# Substitutions in a minibinder against a Caenorhabditis SCP domain-containing protein

The target was an SCP domain-containing protein from Caenorhabditis.

Target sequence: MMKLVLVGLLLVHSTYGIHKKQTIGRETCLEVINHVRANYAKEHGIANMNELGYDKKLEEKVENLLRNYDGCPQPSIISQNRFDTFLDMENGEKSDLIKFISGSGSSMMACVQSVCSKTGKPVFSIITDVNSTPAIKGSPGAKCPSNRIAGYKGLCAQKTGHKGYARKIGVFGGVGRVIEGWFD

Starting binder, the first baseline: MTLEELEELEKELIKELEELLKKIAESFSDKEGQEVFVRFIKRVFEIIKEELKELIKEAEKKEQ

A model of the two together, with the target as the first chain:
């Protein structure tokens, strides 16, 4: 079924409306989403919440979707090819926000900040891979998948050799929570 | 979780939000982009905080 709508007819100038993101924006977006996922896992007793990694290649998928809406999408989750993309996330429904942040089995993400050409206002969108692994009740990090290890804030981190953001937040956090699985 | 543990988690959540907002204020040069991201973060933290308040209410009932 096609998700094309009349809005797509405005594609002629949409490429200029896609604003590239700063490198700092990527790291901060990743950190925020992983913090939110960690707090959600603590609150709901989720033992297998994965720490997300950043995959810059996923940004192009978001940009392509935004072009279908001329950079001005309605807030929505678009599911395609085993990826969920939350367009205009700031303005999304509460239930969609919860669904998006609580996907325990997801492993990678990207963030895109763009500009709606109609309003000149920024649009913030996030993509994650889809994994149907159900949440497992228990202490955060207690039941990580076998290819992962309990790490920062009880998220299931990728094992050595894979890039994660897994850096200290000692000054930021103020408490010794940074040391779970921490090692150098 | 006990009522005490839930109340401590709420304090941690508020503290973490404040620290993230400081990092964002120091890291972004694009003010409009910064403001969108700040509104997004505040909204997500508010959702988690609302869920915590419901859990706290339930824990208070149990302690009666």
């Amino acid at each position: 079924m096609m998700k094309l709508v009349l809005v797509g007819l405005l594609l002629v100038h949409s490429t200029y409306g896609i604003h590239k993101k700063q490198t700092i924006g990527r790291e901060t977006c990743l950190e925020v989403i992983n913090h939110v996922r960690a707090n959600y896992a603590k609150e709901h007793g989720i033992a297998n919440m994965n720490e997300l990694g950043y995959d810059k290649k996923l940004e192009e998928k978001v940009e392509n979707l935004l072009r279908n809406y001329d950079g001005c999408p309605q807030p929505s989750i678009i599911s395609q090819n085993r990826f969920d993309t939350f367009l205009d996330m700031e303005n999304g429904e509460k239930s969609d926000l919860i669904k998006f942040i609580s996907g325990s089995g997801s492993s990678m993400m990207a963030c895109v900040q763009s500009v709606c050409s109609k309003t000149g206002k920024p649009v913030f969108s996030i993509i994650t891979d889809v994994n149907s692994t159900p949440a497992i009740k228990g202490s955060p990090g207690a039941k990580c998948p076998s290819n992962r290890i309990a790490g920062y804030k009880g998220l299931c981190a990728q094992k050595t050799g894979h890039k994660g953001y897994a850096r200290k937040i000692g000054v930021f956090g103020g408490v010794g929570r940074v040391i779970e699985g921490w090692f150098d | 979780m006990t009522l005490e543990e839930l109340e401590e988690l709420e304090k941690e959540l508020i503290k973490e939000l404040e620290e993230l907002l400081k990092k964002i204020a120091e890291s972004f040069s694009d003010k409009e982009g910064q403001e969108v991201f700040v509104r997004f973060i505040k909204r997500v933290f508010e959702i988690i905080k609302e869920e915590l308040k419901e859990l706290i209410k339930e824990a208070e009932k149990k302690e009666q």

All structures and binding effects described here were predicted by computation, and none was measured in an experiment.

## L13->Y/I24->V/L52->F

The mutant L13->Y/I24->V/L52->F ranked far lower than the baseline. Binder L13 had rested on target N39, binder I24 had grazed target T28, and binder L52 had met target E43 through packing and a backbone hydrogen bond. The new aromatic rings may have been too bulky, but the mutant could not be placed reliably, and no single substitution could be blamed.

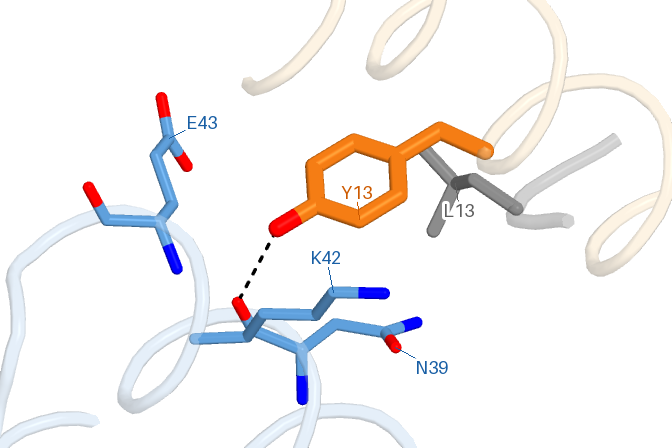
L13->Y beside target N39, K42 and E43, with the old side chain gray, the new one orange and target residues blue. In every panel, a dashed line is a polar contact in that particular model; the discussion ignores those that don't recur across predictions.

## E12->R/E19->A/F40->R/E50->A

Predicted affinity decreased sharply with E12->R/E19->A/F40->R/E50->A. In the baseline, binder E12 and E50 formed salt bridges with target K42 and K94, while binder F40 lay among target I33, M89, E90, F124 and I126. No dependable complex emerged for the mutant. Putting a charge into that largely hydrophobic pocket and removing the bridging acids were both plausible costs.

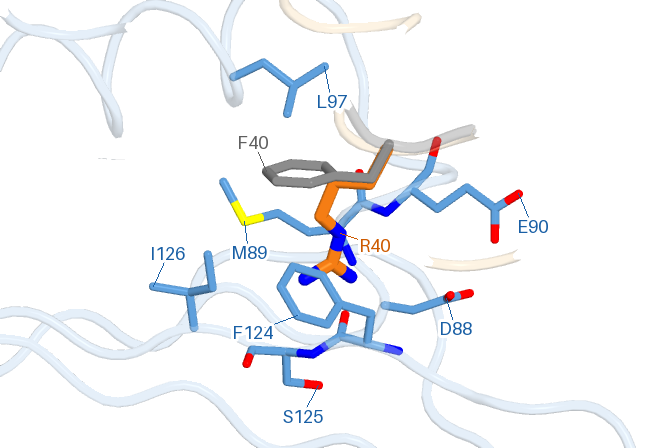
F40->R, with the mutant laid onto the earlier pose, near target M89, E90, L97, F124 and I126.

## E51->M

E51->M left the ranking essentially unchanged and was not kept. Binder E51 had hydrogen-bonded to target H44 while sitting close to the like charge of target E43. Methionine packed against target Y40 and I98 instead. The relief of repulsion and the new packing may have roughly offset the lost hydrogen bonding.

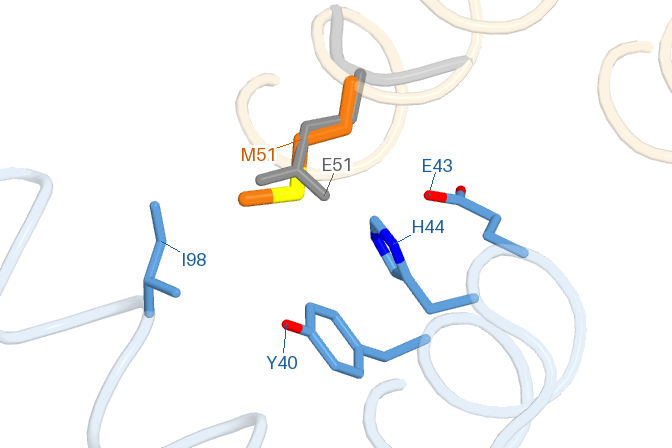
E51->M among target Y40, E43, H44 and I98.

## R43->A

The R43->A mutant was a poorer predicted binder. From the second helix, binder R43 had hydrogen-bonded to the target backbone at E90 and G92 and leaned on target L97. Alanine made no persistent contact, suggesting that this target loop called for a long side chain able to donate hydrogen bonds.

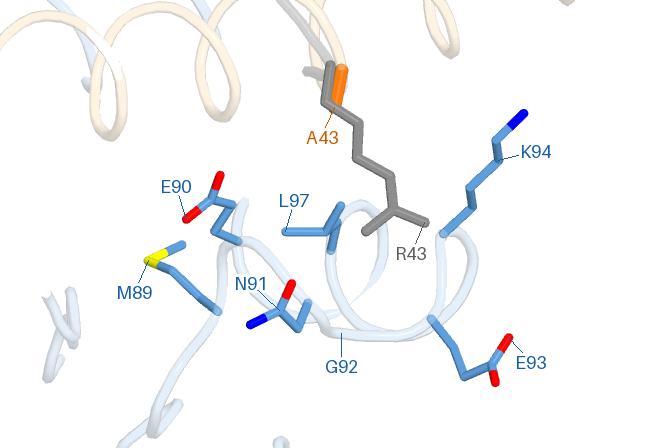
R43->A facing target E90, G92 and L97.

## L52->K

L52->K was predicted to destabilize the complex. The lysine formed a salt bridge with target E43, replacing the leucine's packing and backbone hydrogen bond there. Elsewhere, binder F40 lost target F124 and binder F45 lost target V36. The ion pair apparently did not repay the loss of hydrophobic packing.

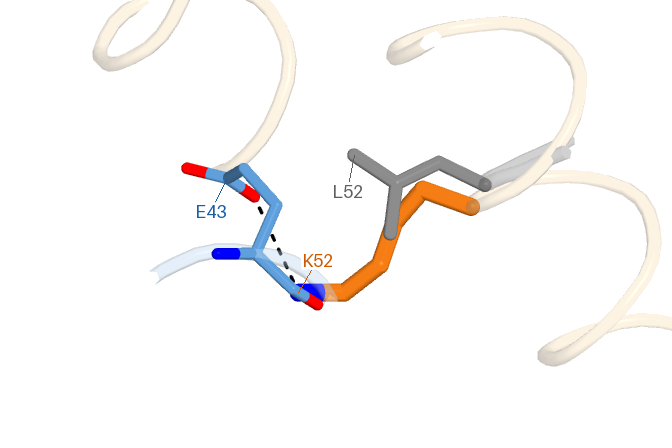
L52->K beside target E43, with the old binder laid onto the new pose.

## E32->D/R43->G/E50->H/E51->Q

With E32->D/R43->G/E50->H/E51->Q, the design ranked far lower. The original residues had contacted target P122, the E90 to G92 loop, K94 and H44, respectively, and the mutant's placement was too uncertain to interpret. Glycine could not have supplied the arginine's side-chain hydrogen bonds and tends to weaken helices, although its share of the loss was not isolated.

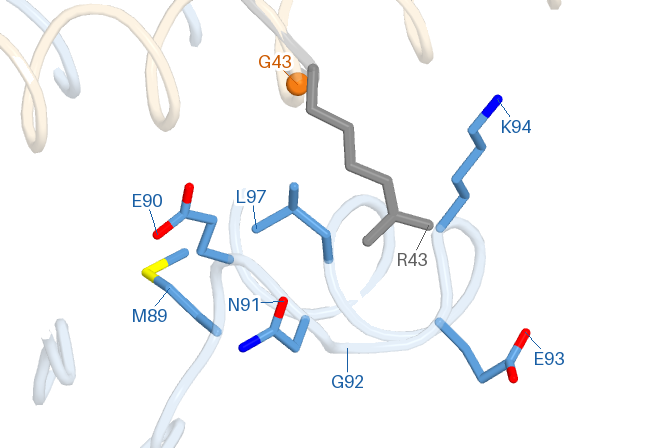
R43->G near target E90, G92, K94 and L97.

## E51->D

Predicted affinity stayed about level with E51->D, so the starting design remained the baseline. The shorter acid still sat near the negative charge of target E43 but no longer hydrogen-bonded to target H44. That hydrogen bond therefore seemed to have been worth little.

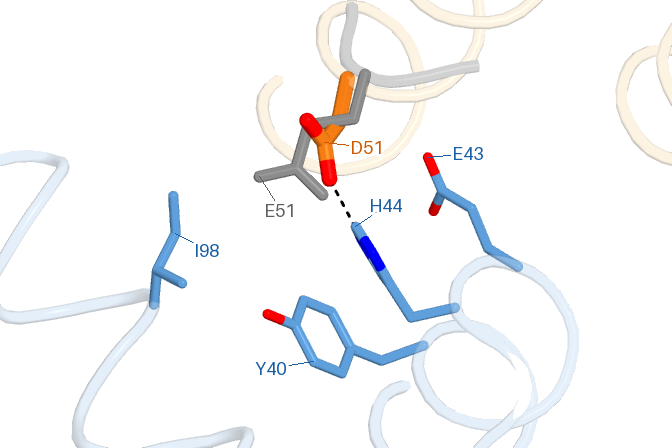
E51->D with target Y40, E43, H44 and I98.

## E51->F

E51->F was predicted to stabilize the complex greatly and became the baseline. The ring packed against target E43 and H44, ending the like-charge pairing. Binder F40, V44 and I48 gained contacts with target F100, I101 and N39, respectively, although the salt bridge from binder E12 to target K42 was lost.

Methionine had also removed the charge, without benefit. The gain thus probably came from the broad, flat ring and the way the second helix settled with it.

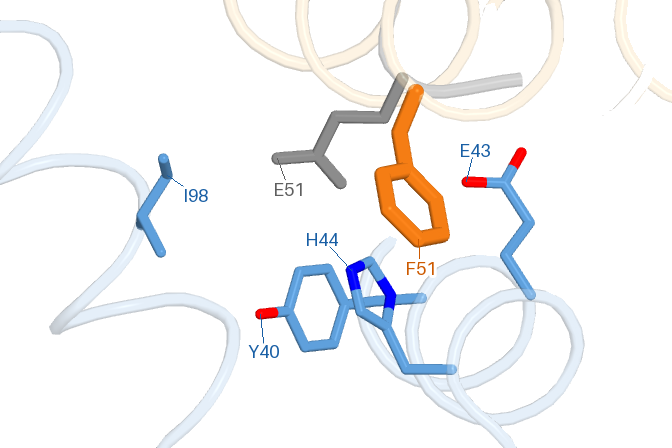
E51->F alongside target Y40, E43, H44 and I98.

## K23->F

K23->F gave a much poorer predicted binder than the new baseline. Binder K23 had formed a salt bridge with target E31, whereas phenylalanine lay across target T28, E31 and V32. Binder E16 also lost its hydrogen bond to target N39, and binder I48 left target V36. In this background, the added packing apparently could not cover those losses.

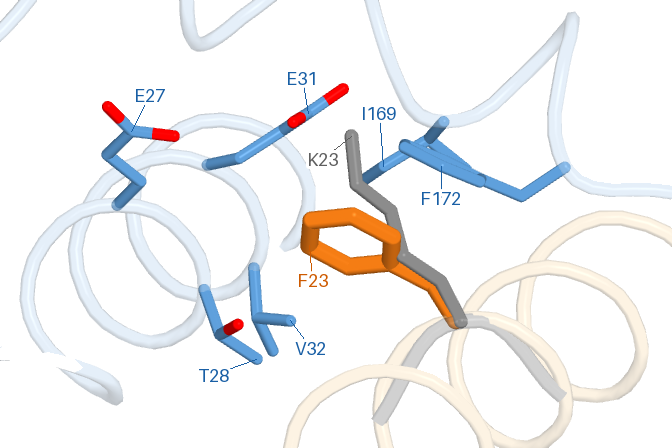
K23->F near target T28, E31 and V32, with the old binder laid onto the new pose.

## R43->N

A large decrease in predicted affinity followed R43->N. Asparagine kept a hydrogen bond to the backbone of target E90 but reached neither G92 nor L97, and binder I48 lost its packing on target V36 and N39. Together with the alanine result, this suggested that arginine's reach mattered as well as its polarity.

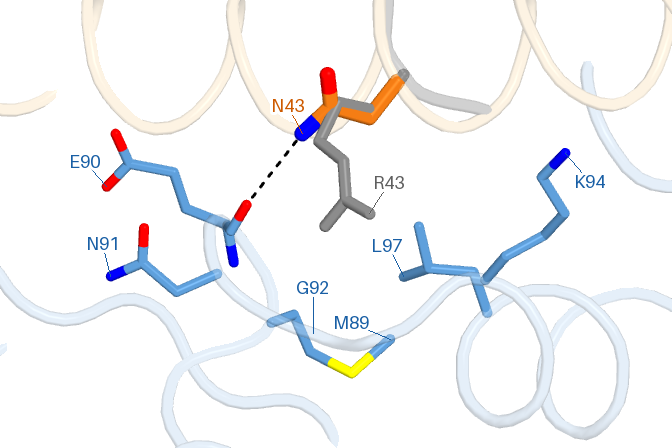
R43->N opposite target E90, G92 and L97.

## E16->S/D30->T/Q34->Y

The E16->S/D30->T/Q34->Y mutant ranked lower. Binder E16 had made a hydrogen bond to target N39 and a salt bridge with target K153, and serine bonded to target H35 instead. Binder position 30 still touched target T23, and position 34 still had no lasting partner. Binder F28, however, came away from target T23, I24 and T28, so the cost could have arisen in the binder's loop as well as at position 16.

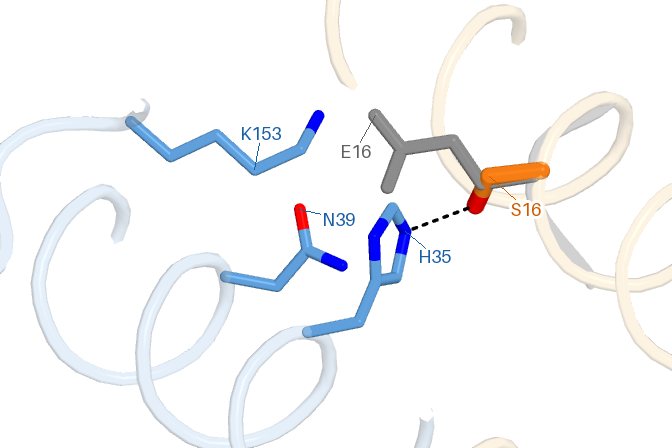
E16->S with target H35, N39 and K153.

## E16->L/F28->M/L55->I

E16->L/F28->M/L55->I was predicted to destabilize the complex severely. Binder L16 packed against target H35 but could not reproduce the glutamate's polar contacts. In the binder's loop, F28 had covered target T23, I24, G25 and T28, of which methionine retained only I24. Binder L55 had scarcely reached the target, making the other substitutions the likelier causes.

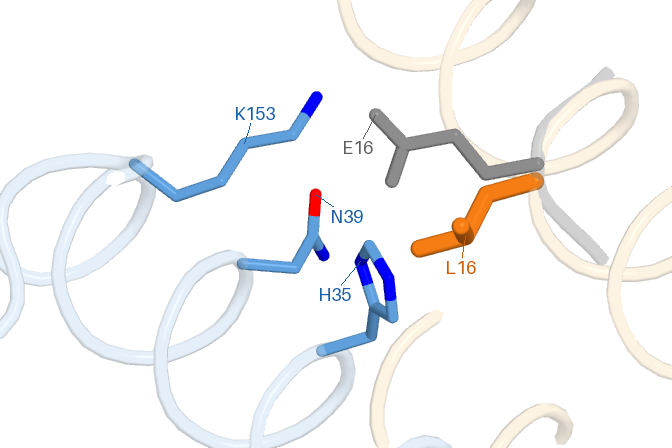
E16->L beside target H35, N39 and K153.

## E32->M/F40->L/F51->K

Combining E32->M/F40->L/F51->K produced a far poorer predicted binder. Binder M32 preserved the contact with target P122. Binder L40 still touched target M89 and F124 but missed I33, L97, F100 and I126, as though it underfilled the pocket. Binder K51 only brushed target E43 despite their opposite charges. Losing either aromatic ring could have accounted for the drop.

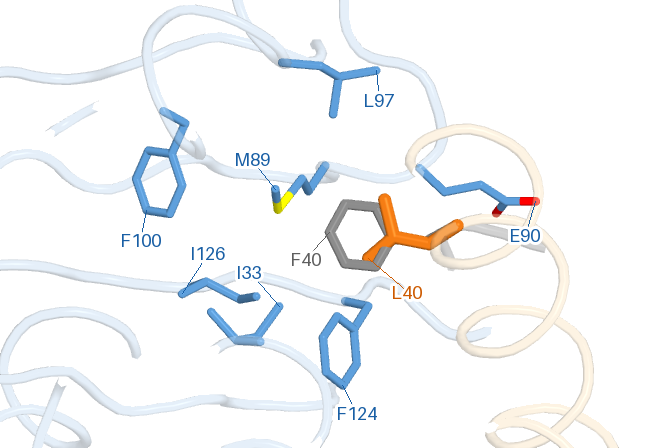
F40->L among target I33, M89, L97, F100, F124 and I126.

## I47->A

On its own, I47->A ranked far lower than the baseline. Binder I47 had nestled against target K94, L97 and I98, and with alanine there was no trustworthy binding arrangement. So large an effect from trimming one side chain pointed to I47 as a hydrophobic anchor on this target helix.

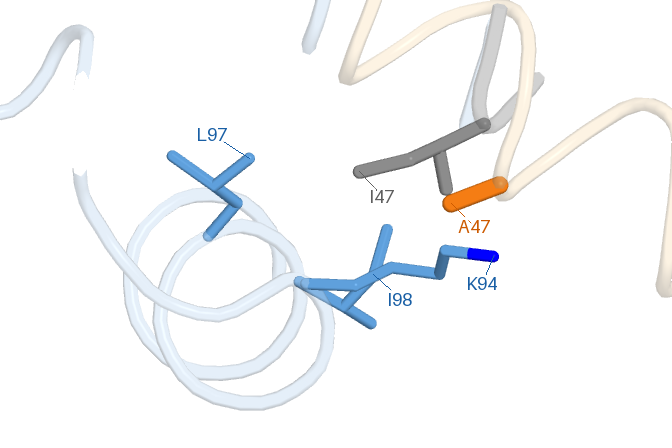
I47->A facing target K94, L97 and I98.

## V36->R

Predicted affinity decreased steeply with the binder substitution V36->R. The valine had packed against target E90 and P122. Arginine kept both, adding salt bridges to target D88 and E90 and a hydrogen bond to the P122 backbone. Meanwhile, binder F40 lost target F100 and binder F28 lost target T28. The local contacts did not explain the result, though desolvating and immobilizing arginine may have been costly.

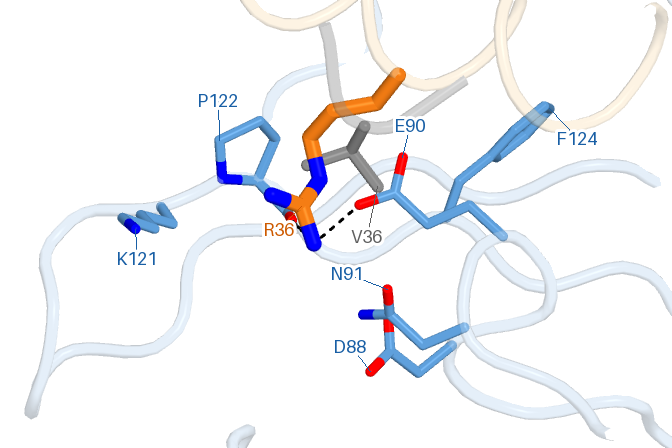
Binder V36->R near target D88, E90 and P122.

## V44->L

The V44->L mutant was a better predicted binder and was carried forward with F51. Leucine kept the valine's contacts with target V36 and I101 and extended to L97. Binder I48 gained target Y40, although binder F40 lost target F100. The longer side chain probably filled the space between the target helices more fully, and leucine also generally suits a helix better than valine.

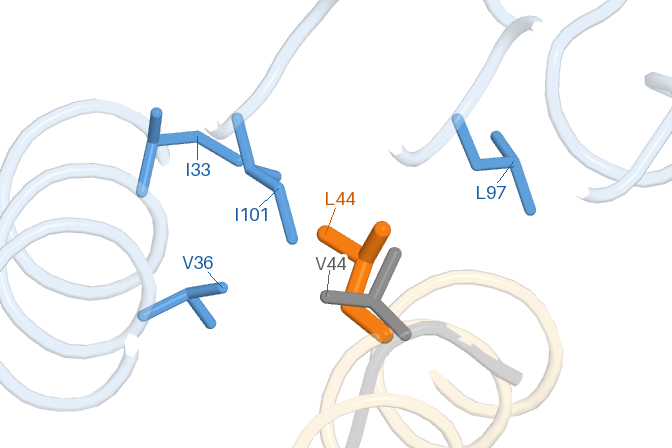
V44->L among target I33, V36, L97 and I101.

## E19->F/L20->D/K23->F

Predicted affinity increased with E19->F/L20->D/K23->F, which became the baseline. Binder D20 stayed against target V32 and H35 and added a hydrogen bond to the histidine, which binder F19 only skimmed. Binder F23 again traded the salt bridge with target E31 for packing across T28, E31 and V32.

K23->F alone had ranked far lower with those same ring contacts, so its context appeared decisive. The new hydrogen bond from D20 was one candidate, but its effect could not be separated from those of F19 or the L44 now present in the binder.

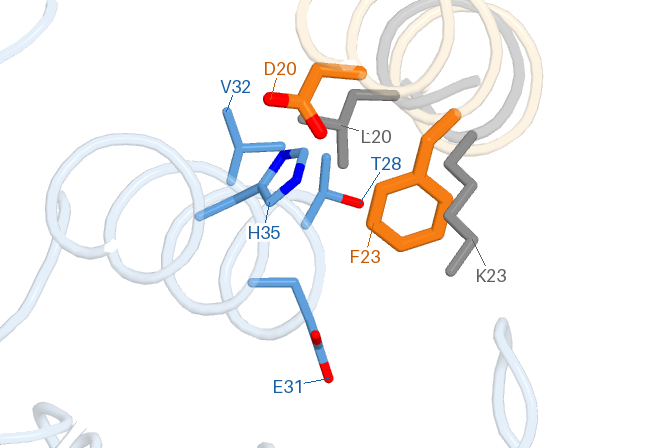
K23->F and L20->D against target T28, E31, V32 and H35.

## L9->H/S27->T/V36->T/F45->Y

L9->H/S27->T/V36->T/F45->Y ranked higher and was kept. Binder L9 had hardly reached target K42, whereas histidine packed against target E43 and hydrogen-bonded to it. Binder Y45 retained the ring contact with target V36 and added a hydrogen bond to N39. Binder T27 preserved the hydrogen bond to target T28, while binder T36 kept target E90 but lost P122. The added polar contacts plausibly helped, though none of these substitutions was tested alone.

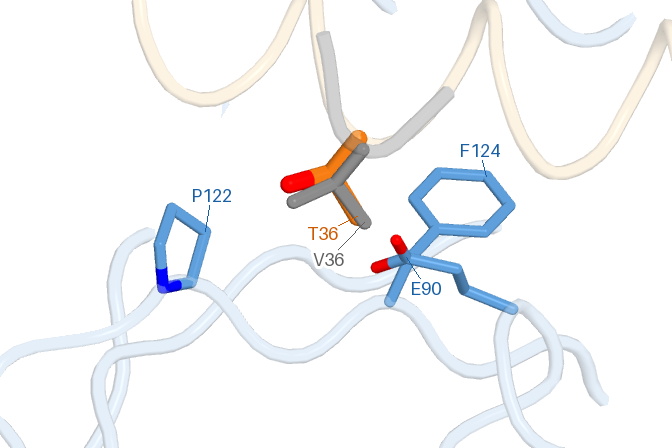
Binder V36->T beside target E90, P122 and F124.

## The resulting design and what the target favored

The best design combined E51->F, V44->L, E19->F/L20->D/K23->F and L9->H/S27->T/V36->T/F45->Y. It ranked far higher than the start, and its interface was predicted with confidence.

Final sequence: MTLEELEEHEKELIKELEFDLKFIAETFSDKEGQETFVRFIKRLYEIIKEFLKELIKEAEKKEQ

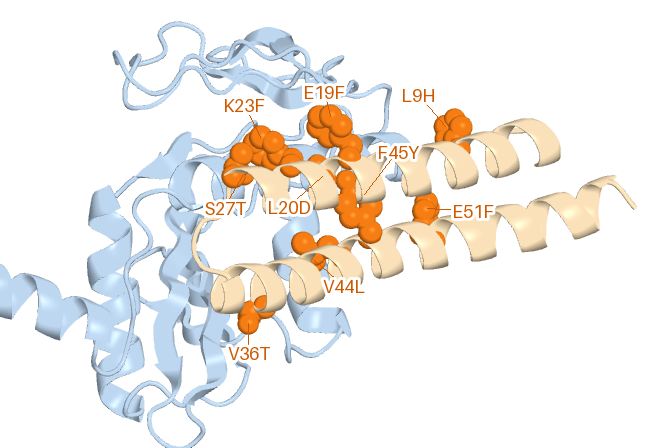
The whole final complex, with the target pale blue, the binder pale orange and side chains that differ from the start as orange spheres.

The predictions favored a hydrophobic face on the binder's second helix. It placed an aromatic F40 in the pocket around target M89, F100 and F124, a leucine at 44 between target V36, L97 and I101, and I47 against target L97 and I98. At binder position 51, phenylalanine against target E43 and H44 outranked methionine and both acids. Beside this face, binder R43 was preferred over shorter residues for reaching the target backbone at E90 and G92. Single substitutions supported the choices at 43, 44, 47 and 51, whereas the case for F40 rested on contacts and combined mutants.

Around that core, with less certain individual credit, the predictions favored hydrogen-bonding side chains: binder H9 for target E43, binder E16 and Y45 for target N39, and binder D20 for target H35. Binder F28 supplied aromatic packing near target G25 and T28, while binder F23 was favored only in the company of other changes.

The predictions argued against shortening binder R43 or I47, and more tentatively against replacing E16, F28 or F40. They also disfavored arginine at binder position 36 and lysine at 52. Both formed new salt bridges with acidic target residues, yet both lowered predicted affinity.